The target, a bacterial thioredoxin: MTENLTKETFLEKVFNYEKNKEWTFEGEIPAIIDFYADWCGPCKSLAPIIEDLSNEYEGKVSIYKVDTEAQQELAAAFGIRSIPSMLFCPQNDEPQMAHGALPKTQIEQIIKDVLKVEK

The starting binder, a nanobody: QVQLQESGGGLVQPGGSLRLSCAASGFTFSDYDMSWVRQAPEKGLEWVSTISDDGSFKYYKDSVKGRFTVSRDNAKNTLYLQMNSLKPEDAAQYYCARDKPTPFIIRPHEYDLRGQGTQVTVSS

This is the structural model for those sequences.
């Protein structure tokens, strides 16, 4: 099961936007955050893919989820205007946002190109 | 001149209702997400609600969910906050704020434009 973040654990594990105005990634390995809601059909299609990737990239990429209904302040802070949205957080570069339910192979390509992680 | 002007505050009894308005001028209102924030005496700014530029996404602080409703009328350049079932802890100066479209430098204290505010007082 992938971990669901709260505002507090997001600040701790990903980016403490209350302390830092510029992006400063908190993680030891690259991360992906899946912003979703239970009512969202495309999010439901993405969910099993996220679970597969979490298992396949264990120890190489941290894959988290944020329930936008439960964490509305966090969703608003990141200007989430569509779901699903995935935030890709490399170690030493600016994050990138992808919108919509992407096929697994496309997400794997982004992991390779943006996060610089091979399966 | 770019500005936001809040109105609609006042004195209300617990359980009562108020409707706040925010008139925007000097910029393209429909290009921006908009937020309501509030400040009680001797406290910092507190995020209350955000509405997306086209109104399709609405976000609320947990303590106001089900009681407050944010809306906007882009033809009139106006943001609204309907506040029902008001509680003493809702008493504050309420501000509308323009959200900057950068995804990582936001909230609750980093809005690029904010009005003068309107006072909401809830008395027993």
């Amino acid at each position: 099961m992938t971990e669901n973040l709260t505002k507090e654990t997001f600040l701790e594990k990903v980016f403490n936007y209350e302390k830092n105005k510029e992006w400063t990634f908190e993680g030891e390995i690259p991360a992906i955050i899946d912003f979703y809601a239970d009512w969202c059909g495309p999010c439901k299609s993405l969910a099993p893919i996220i679970e597969d990737l979490s298992n396949e990239y264990e120890g190489k990429v941290s894959i988290y989820k944020v329930d936008t209904e439960a964490q509305q302040e966090l969703a608003a802070a990141f200007g989430i205007r569509s779901i699903p949205s995935m935030l890709f957080c490399p170690q030493n570069d600016e994050p990138q946002m992808a919108h919509g339910a992407l096929p697994k192979t496309q997400i794997e390509q982004i992991i390779k190109d943006v996060l610089k992680v091979e399966k | 001149q770019v500005q936001l002007q809040e109105s609609g505050g006042g004195l209300v009894q617990p359980g009562g209702s108020l409707r706040l308005s925010c008139a925007a001028s000097g910029f393209t209102f429909s290009d921006y997400d908009m937020s309501w924030v509030r400040q009680a005496p001797e406290k910092g700014l507190e995020w209350v609600s955000t509405i997306s530029d086209d109104g399709s996404f609405k976000y609320y602080k947990d303590s106001v969910k089900g009681r407050f409703t944010v809306s906007r009328d882009n033809a009139k350049n106006t943001l609204y906050l309907q506040m029902n079932s008001l509680k003493p802890e809702d008493a504050a100066q309420y501000y509308c704020a323009r959200d900057k479209p950068t995804p990582f430098i936001i909230r609750p204290h980093e809005y690029d434009l904010r009005g003068q505010g309107t006072q909401v007082t809830v008395s027993s």

The site centered on the target's helical stretch from Q72 to F78 and the following loop, which carries R81. Residues are numbered sequentially along each chain, with no antibody scheme. Every structure here was computed, and every effect on binding is a model's judgment of the interface rather than a measurement.

At the start, the binder's D33 and D53 formed salt bridges with target R81, and its F57 lay against the same arginine. Binder W47, T50, Y59, Y60 and K65 lined the helix. From CDR3, F104 reached target L87 and P95, while I106 met target A77 and F78. Each variant was built on the best design so far, the parent sequence, and compared with it.

The R107->L variant was predicted to keep the affinity of the parent sequence. In CDR3, the arginine had only grazed target A77, whereas leucine rested against target F15 and E22. The added contact brought no clear benefit, and the swap was left behind.

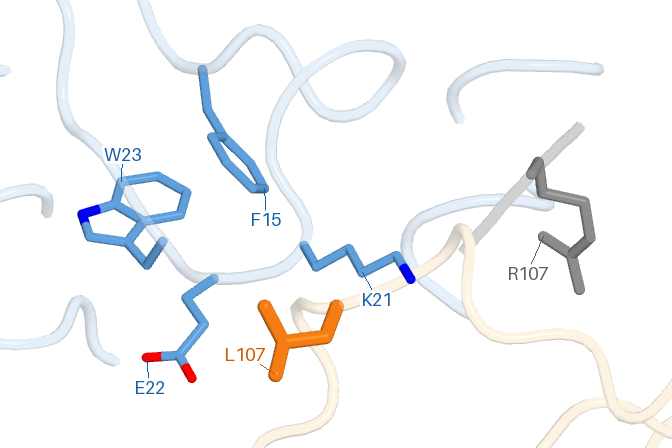
R107->L near target F15, K21, E22 and W23, with the old binder laid onto the new pose, the old side chain gray, the new one orange and target residues blue. Dashes in these pictures mark polar contacts in a single prediction; the text follows the consensus of the predictions, so the two can differ.

Carrying I106->F, the binder was expected to bind much as before. The larger CDR3 side chain gave up target A77, kept F78 and reached W23, L87, P95 and M97. That hydrophobic patch seemed to have room for a ring without needing one, so isoleucine stayed.

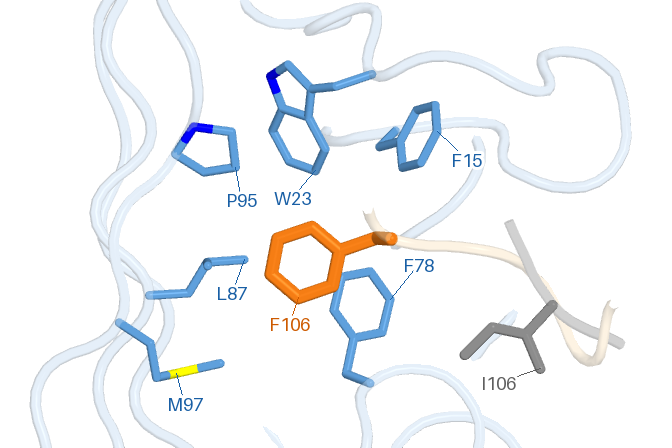
I106->F among target W23, F78, L87, P95 and M97, with the old binder overlaid on the new pose.

With D53->W, F57->H and R107->Y in place, the binder fell far below the parent sequence in predicted binding. The model could not place it reliably, leaving no new contacts to interpret. Changing both CDR2 partners of target R81 may have been costly, but no single swap could be blamed. All three were dropped.

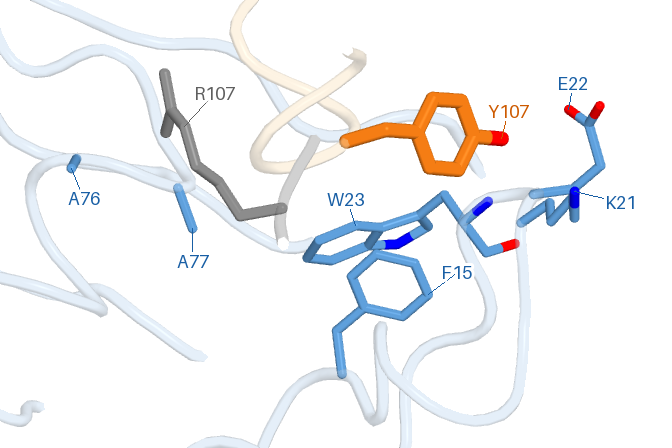
R107->Y near target F15, E22, W23 and A77, with the variant laid onto the earlier design's pose.

The computed effect of Y59->F on binding was neutral. This CDR2 tyrosine had lain across target Q72, A75 and A76 and hydrogen-bonded to the backbone of target I80. Phenylalanine kept the helix contacts but, lacking the hydroxyl, lost the bond, while binder P108 picked up target A77. The parent sequence was retained.

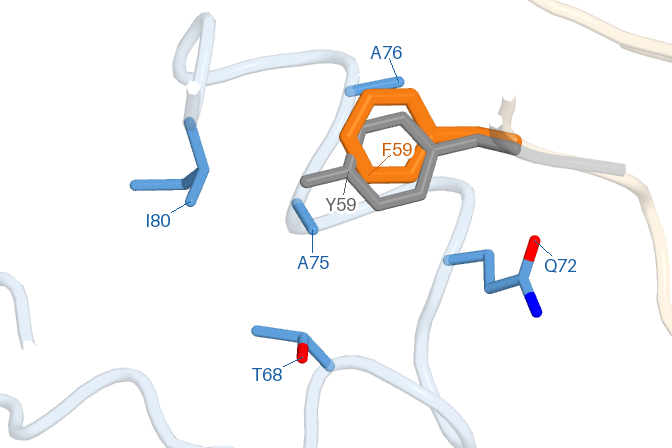
Y59->F beside target Q72, A75, A76 and I80.

The Y59->V variant was predicted to lose a great deal of affinity and was discarded. No trustworthy bound arrangement emerged. A short, branched valine probably could not cover the helix as a ring did, since the small alanines there leave a surface suited to a broad, flat partner.

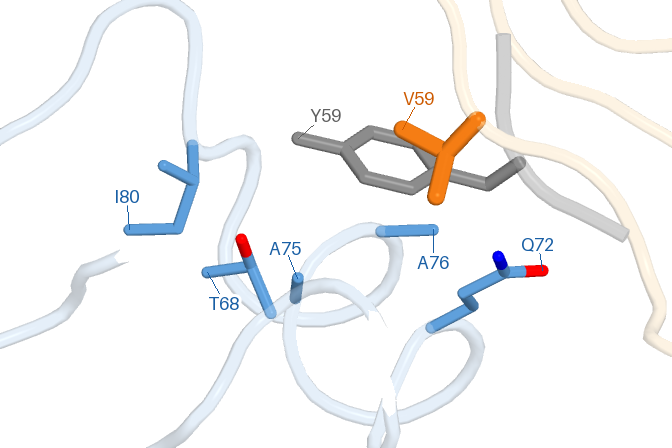
Y59->V with target T68, Q72, A75, A76 and I80.

Carrying Y59->W, the binder was modelled as no different in strength from the parent sequence. Tryptophan covered the same helix residues without the bond to target I80. CDR3 contacts shifted too: binder R107, P108 and H109 engaged target K21, A77 and E73 respectively, while binder I106 left target F78. An aromatic face looked like the main requirement at position 59, and tyrosine stayed.

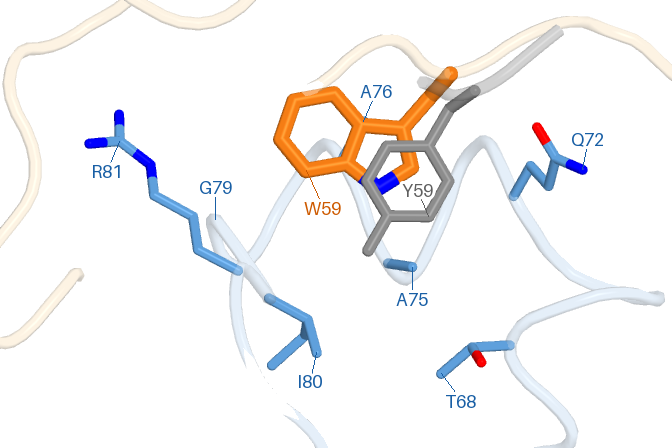
Y59->W alongside target Q72, A75, A76 and I80.

With I105->S in place, the binder was predicted to outbind the parent sequence. This CDR3 isoleucine had merely brushed target K21, and serine made no lasting contact, so the contacts did not explain the gain. A small polar residue may simply have suited that part of the loop. This variant became the parent sequence.

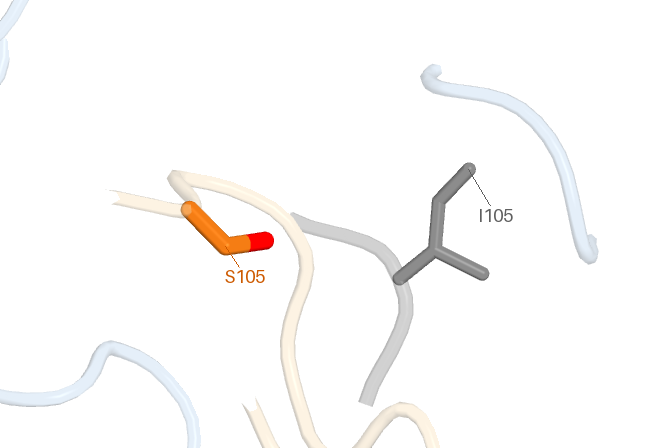
I105->S, with the old binder laid onto the new pose and no target residue near enough to draw.

The effect of F57->L was a drop in computed binding. Leucine still touched target R81 from CDR2, as phenylalanine had. An aromatic ring can stack with arginine's flat, positively charged end in a way leucine cannot, which may explain the difference. Phenylalanine was kept.

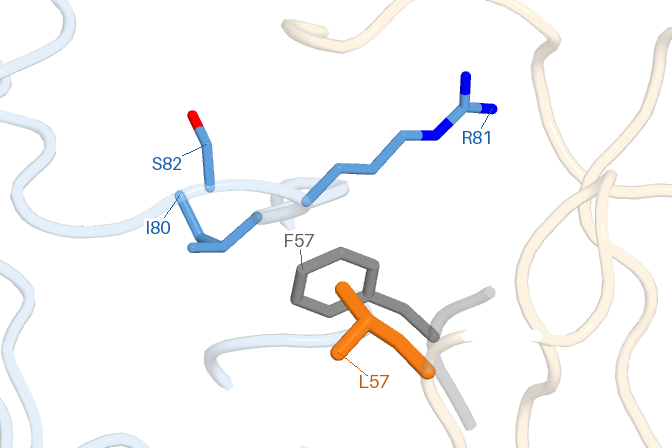
F57->L next to target I80, R81 and S82.

The Y59->F swap, now made alongside S105, was predicted to cost affinity and was rejected. Again the ring held target Q72, A75 and A76 without the bond to I80, but this time binder W47 also lost target A76. The same swap had been neutral earlier, suggesting that the hydroxyl's value depended on the rest of the binder.

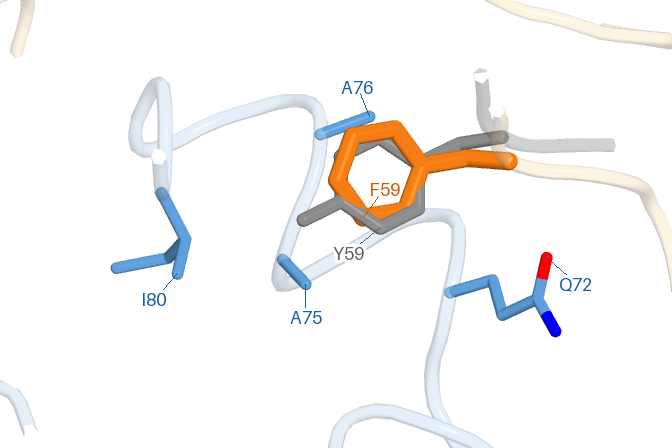
Y59->F with target Q72, A75, A76 and I80.

Carrying D53->Y, the binder was expected to be about as strong as the parent sequence. The salt bridge to target R81 gave way to tyrosine lying against that arginine. The backbones of binder K100 and P101 also gained hydrogen bonds to it, and binder I106 reached target L87. These may have offset the lost charge pair, but the swap was not adopted.

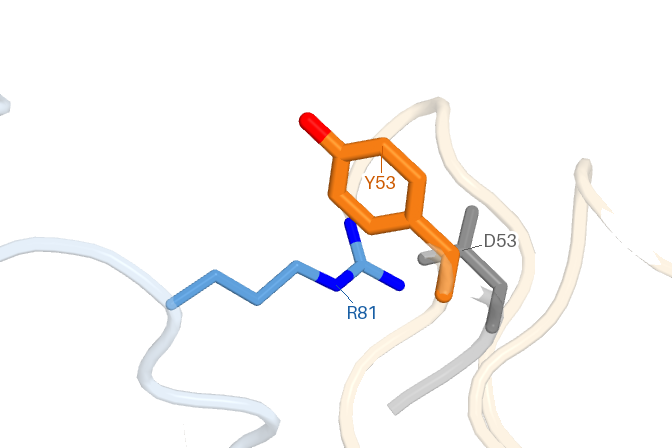
D53->Y beside target R81.

With Y59->F, I106->L and R107->Y together, the binder underperformed the parent sequence in predicted binding. The bond to target I80 disappeared, and L106 only skimmed target F78 and P95, where isoleucine had sat against P95. Position 107 traded a faint contact with target E22 for one with A77. New bonds from binder K65 and H109 to the backbones of target E69 and A77 apparently did not compensate. Y59->F alone had already hurt this parent, so the other swaps' share was unclear, and none was kept.

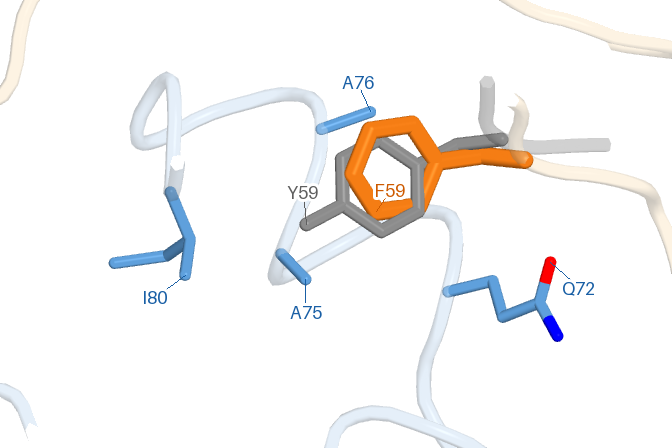
Y59->F, one of the combined swaps, near target Q72, A75, A76 and I80.

The D53->Q swap left modelled binding comparable to that of the parent sequence. Glutamine replaced the salt bridge with a hydrogen bond and close contact to target R81, and binder I106 gained target W23. Position 53 seemed able to engage the arginine without a negative charge, though aspartate remained.

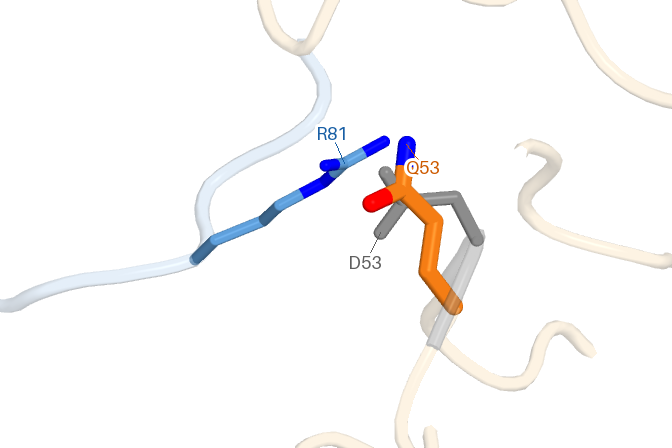
D53->Q beside target R81.

The H109->F variant was predicted to gain affinity. The CDR3 histidine had made no consistent contact, whereas phenylalanine settled against target Y17, E73, A76 and A77. A more hydrophobic ring plausibly suited the helix's alanines and the neighboring tyrosine. Binder F104 and I106 also gained target L87 and W23 respectively, while binder T50 lost target A76. The swap joined S105 in the parent sequence.

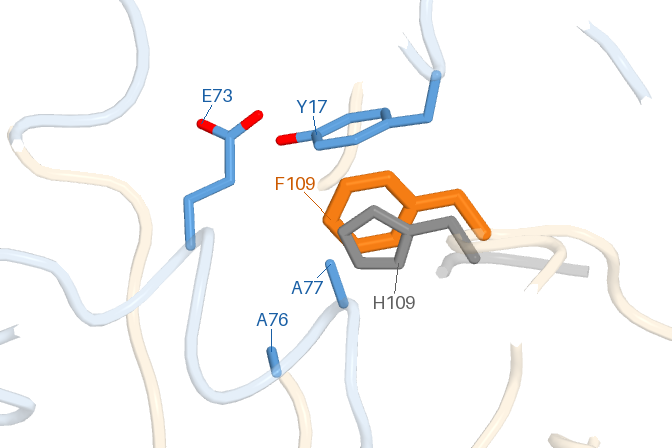
H109->F with target Y17, E73, A76 and A77.

Carrying I106->F on this background, the binder was expected to match the parent sequence in affinity. The ring kept target W23 and P95, gave up E94 and added F78 and L87. Once more, wider coverage of this patch earned nothing clear, and isoleucine stayed.

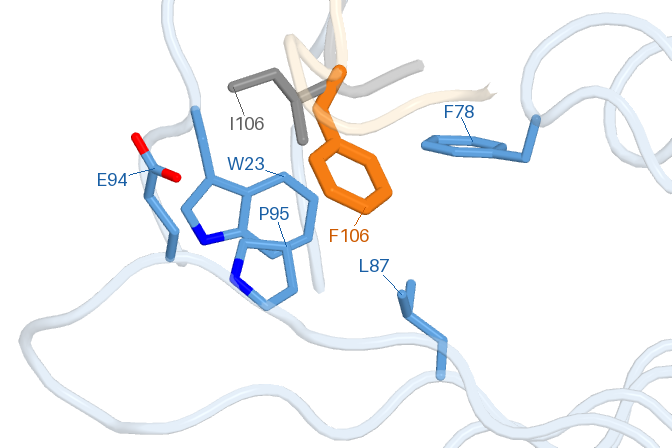
I106->F among target W23, F78, L87, E94 and P95.

With D33->F, S52->T and P103->K in place, the binder was predicted to outbind the parent sequence. In CDR1, F33 exchanged a salt bridge with target R81 for close contact with G79 and R81. In CDR2, T52 leaned on that arginine, where serine had made no stable contact. In CDR3, P103 had lightly touched target F78, G79 and R81, while lysine found no steady partner. Binder F57 also reached target W39, and binder F104 left target P95. Enclosing the arginine more snugly may have outweighed the lost salt bridge, but no swap was tested alone. All three were carried forward.

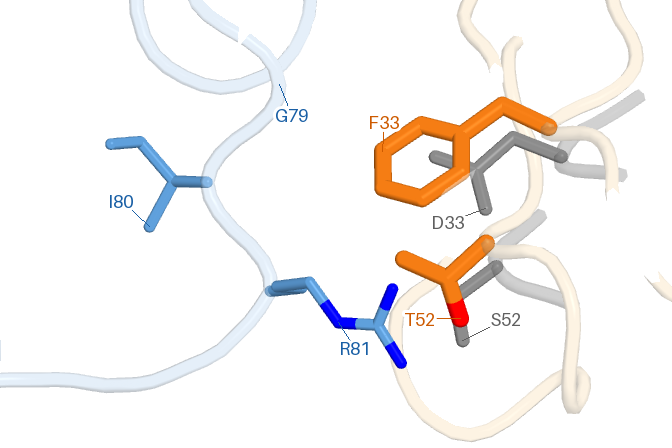
D33->F and S52->T around target G79, I80 and R81.

The best design overall combined D33->F, S52->T, P103->K, I105->S and H109->F. Its predicted binding was far better than the starting binder's, and its interface was modelled with confidence.

Its sequence: QVQLQESGGGLVQPGGSLRLSCAASGFTFSDYFMSWVRQAPEKGLEWVSTITDDGSFKYYKDSVKGRFTVSRDNAKNTLYLQMNSLKPEDAAQYYCARDKPTKFSIRPFEYDLRGQGTQVTVSS

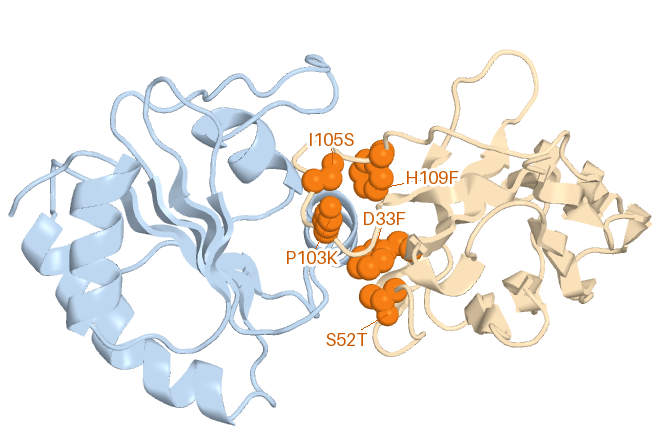
The whole final complex, with the target pale blue, the binder pale orange and side chains that differ from the start as orange spheres.

For this thioredoxin, the predictions favored a binder that surrounded target R81 and covered the adjacent helix with aromatic rings. Around the arginine, that meant a ring at binder position 57, with F33 and T52 favored as part of a set that included K103. Binder position 53 accepted aspartate, glutamine or tyrosine. Along the helix, the predictions favored phenylalanine at 109 and an aromatic at 59, most dependably tyrosine, whose hydroxyl reached the backbone of target I80.

Elsewhere in CDR3, F104 and I106 covered the target patch around W23, L87 and P95, and serine was preferred to isoleucine at 105. Extra contact from phenylalanine at 106 or leucine at 107 brought no predicted gain. The changes to avoid were replacing the rings at binder positions 57 and 59 with smaller aliphatic side chains and, once S105 was present, removing the hydroxyl of Y59.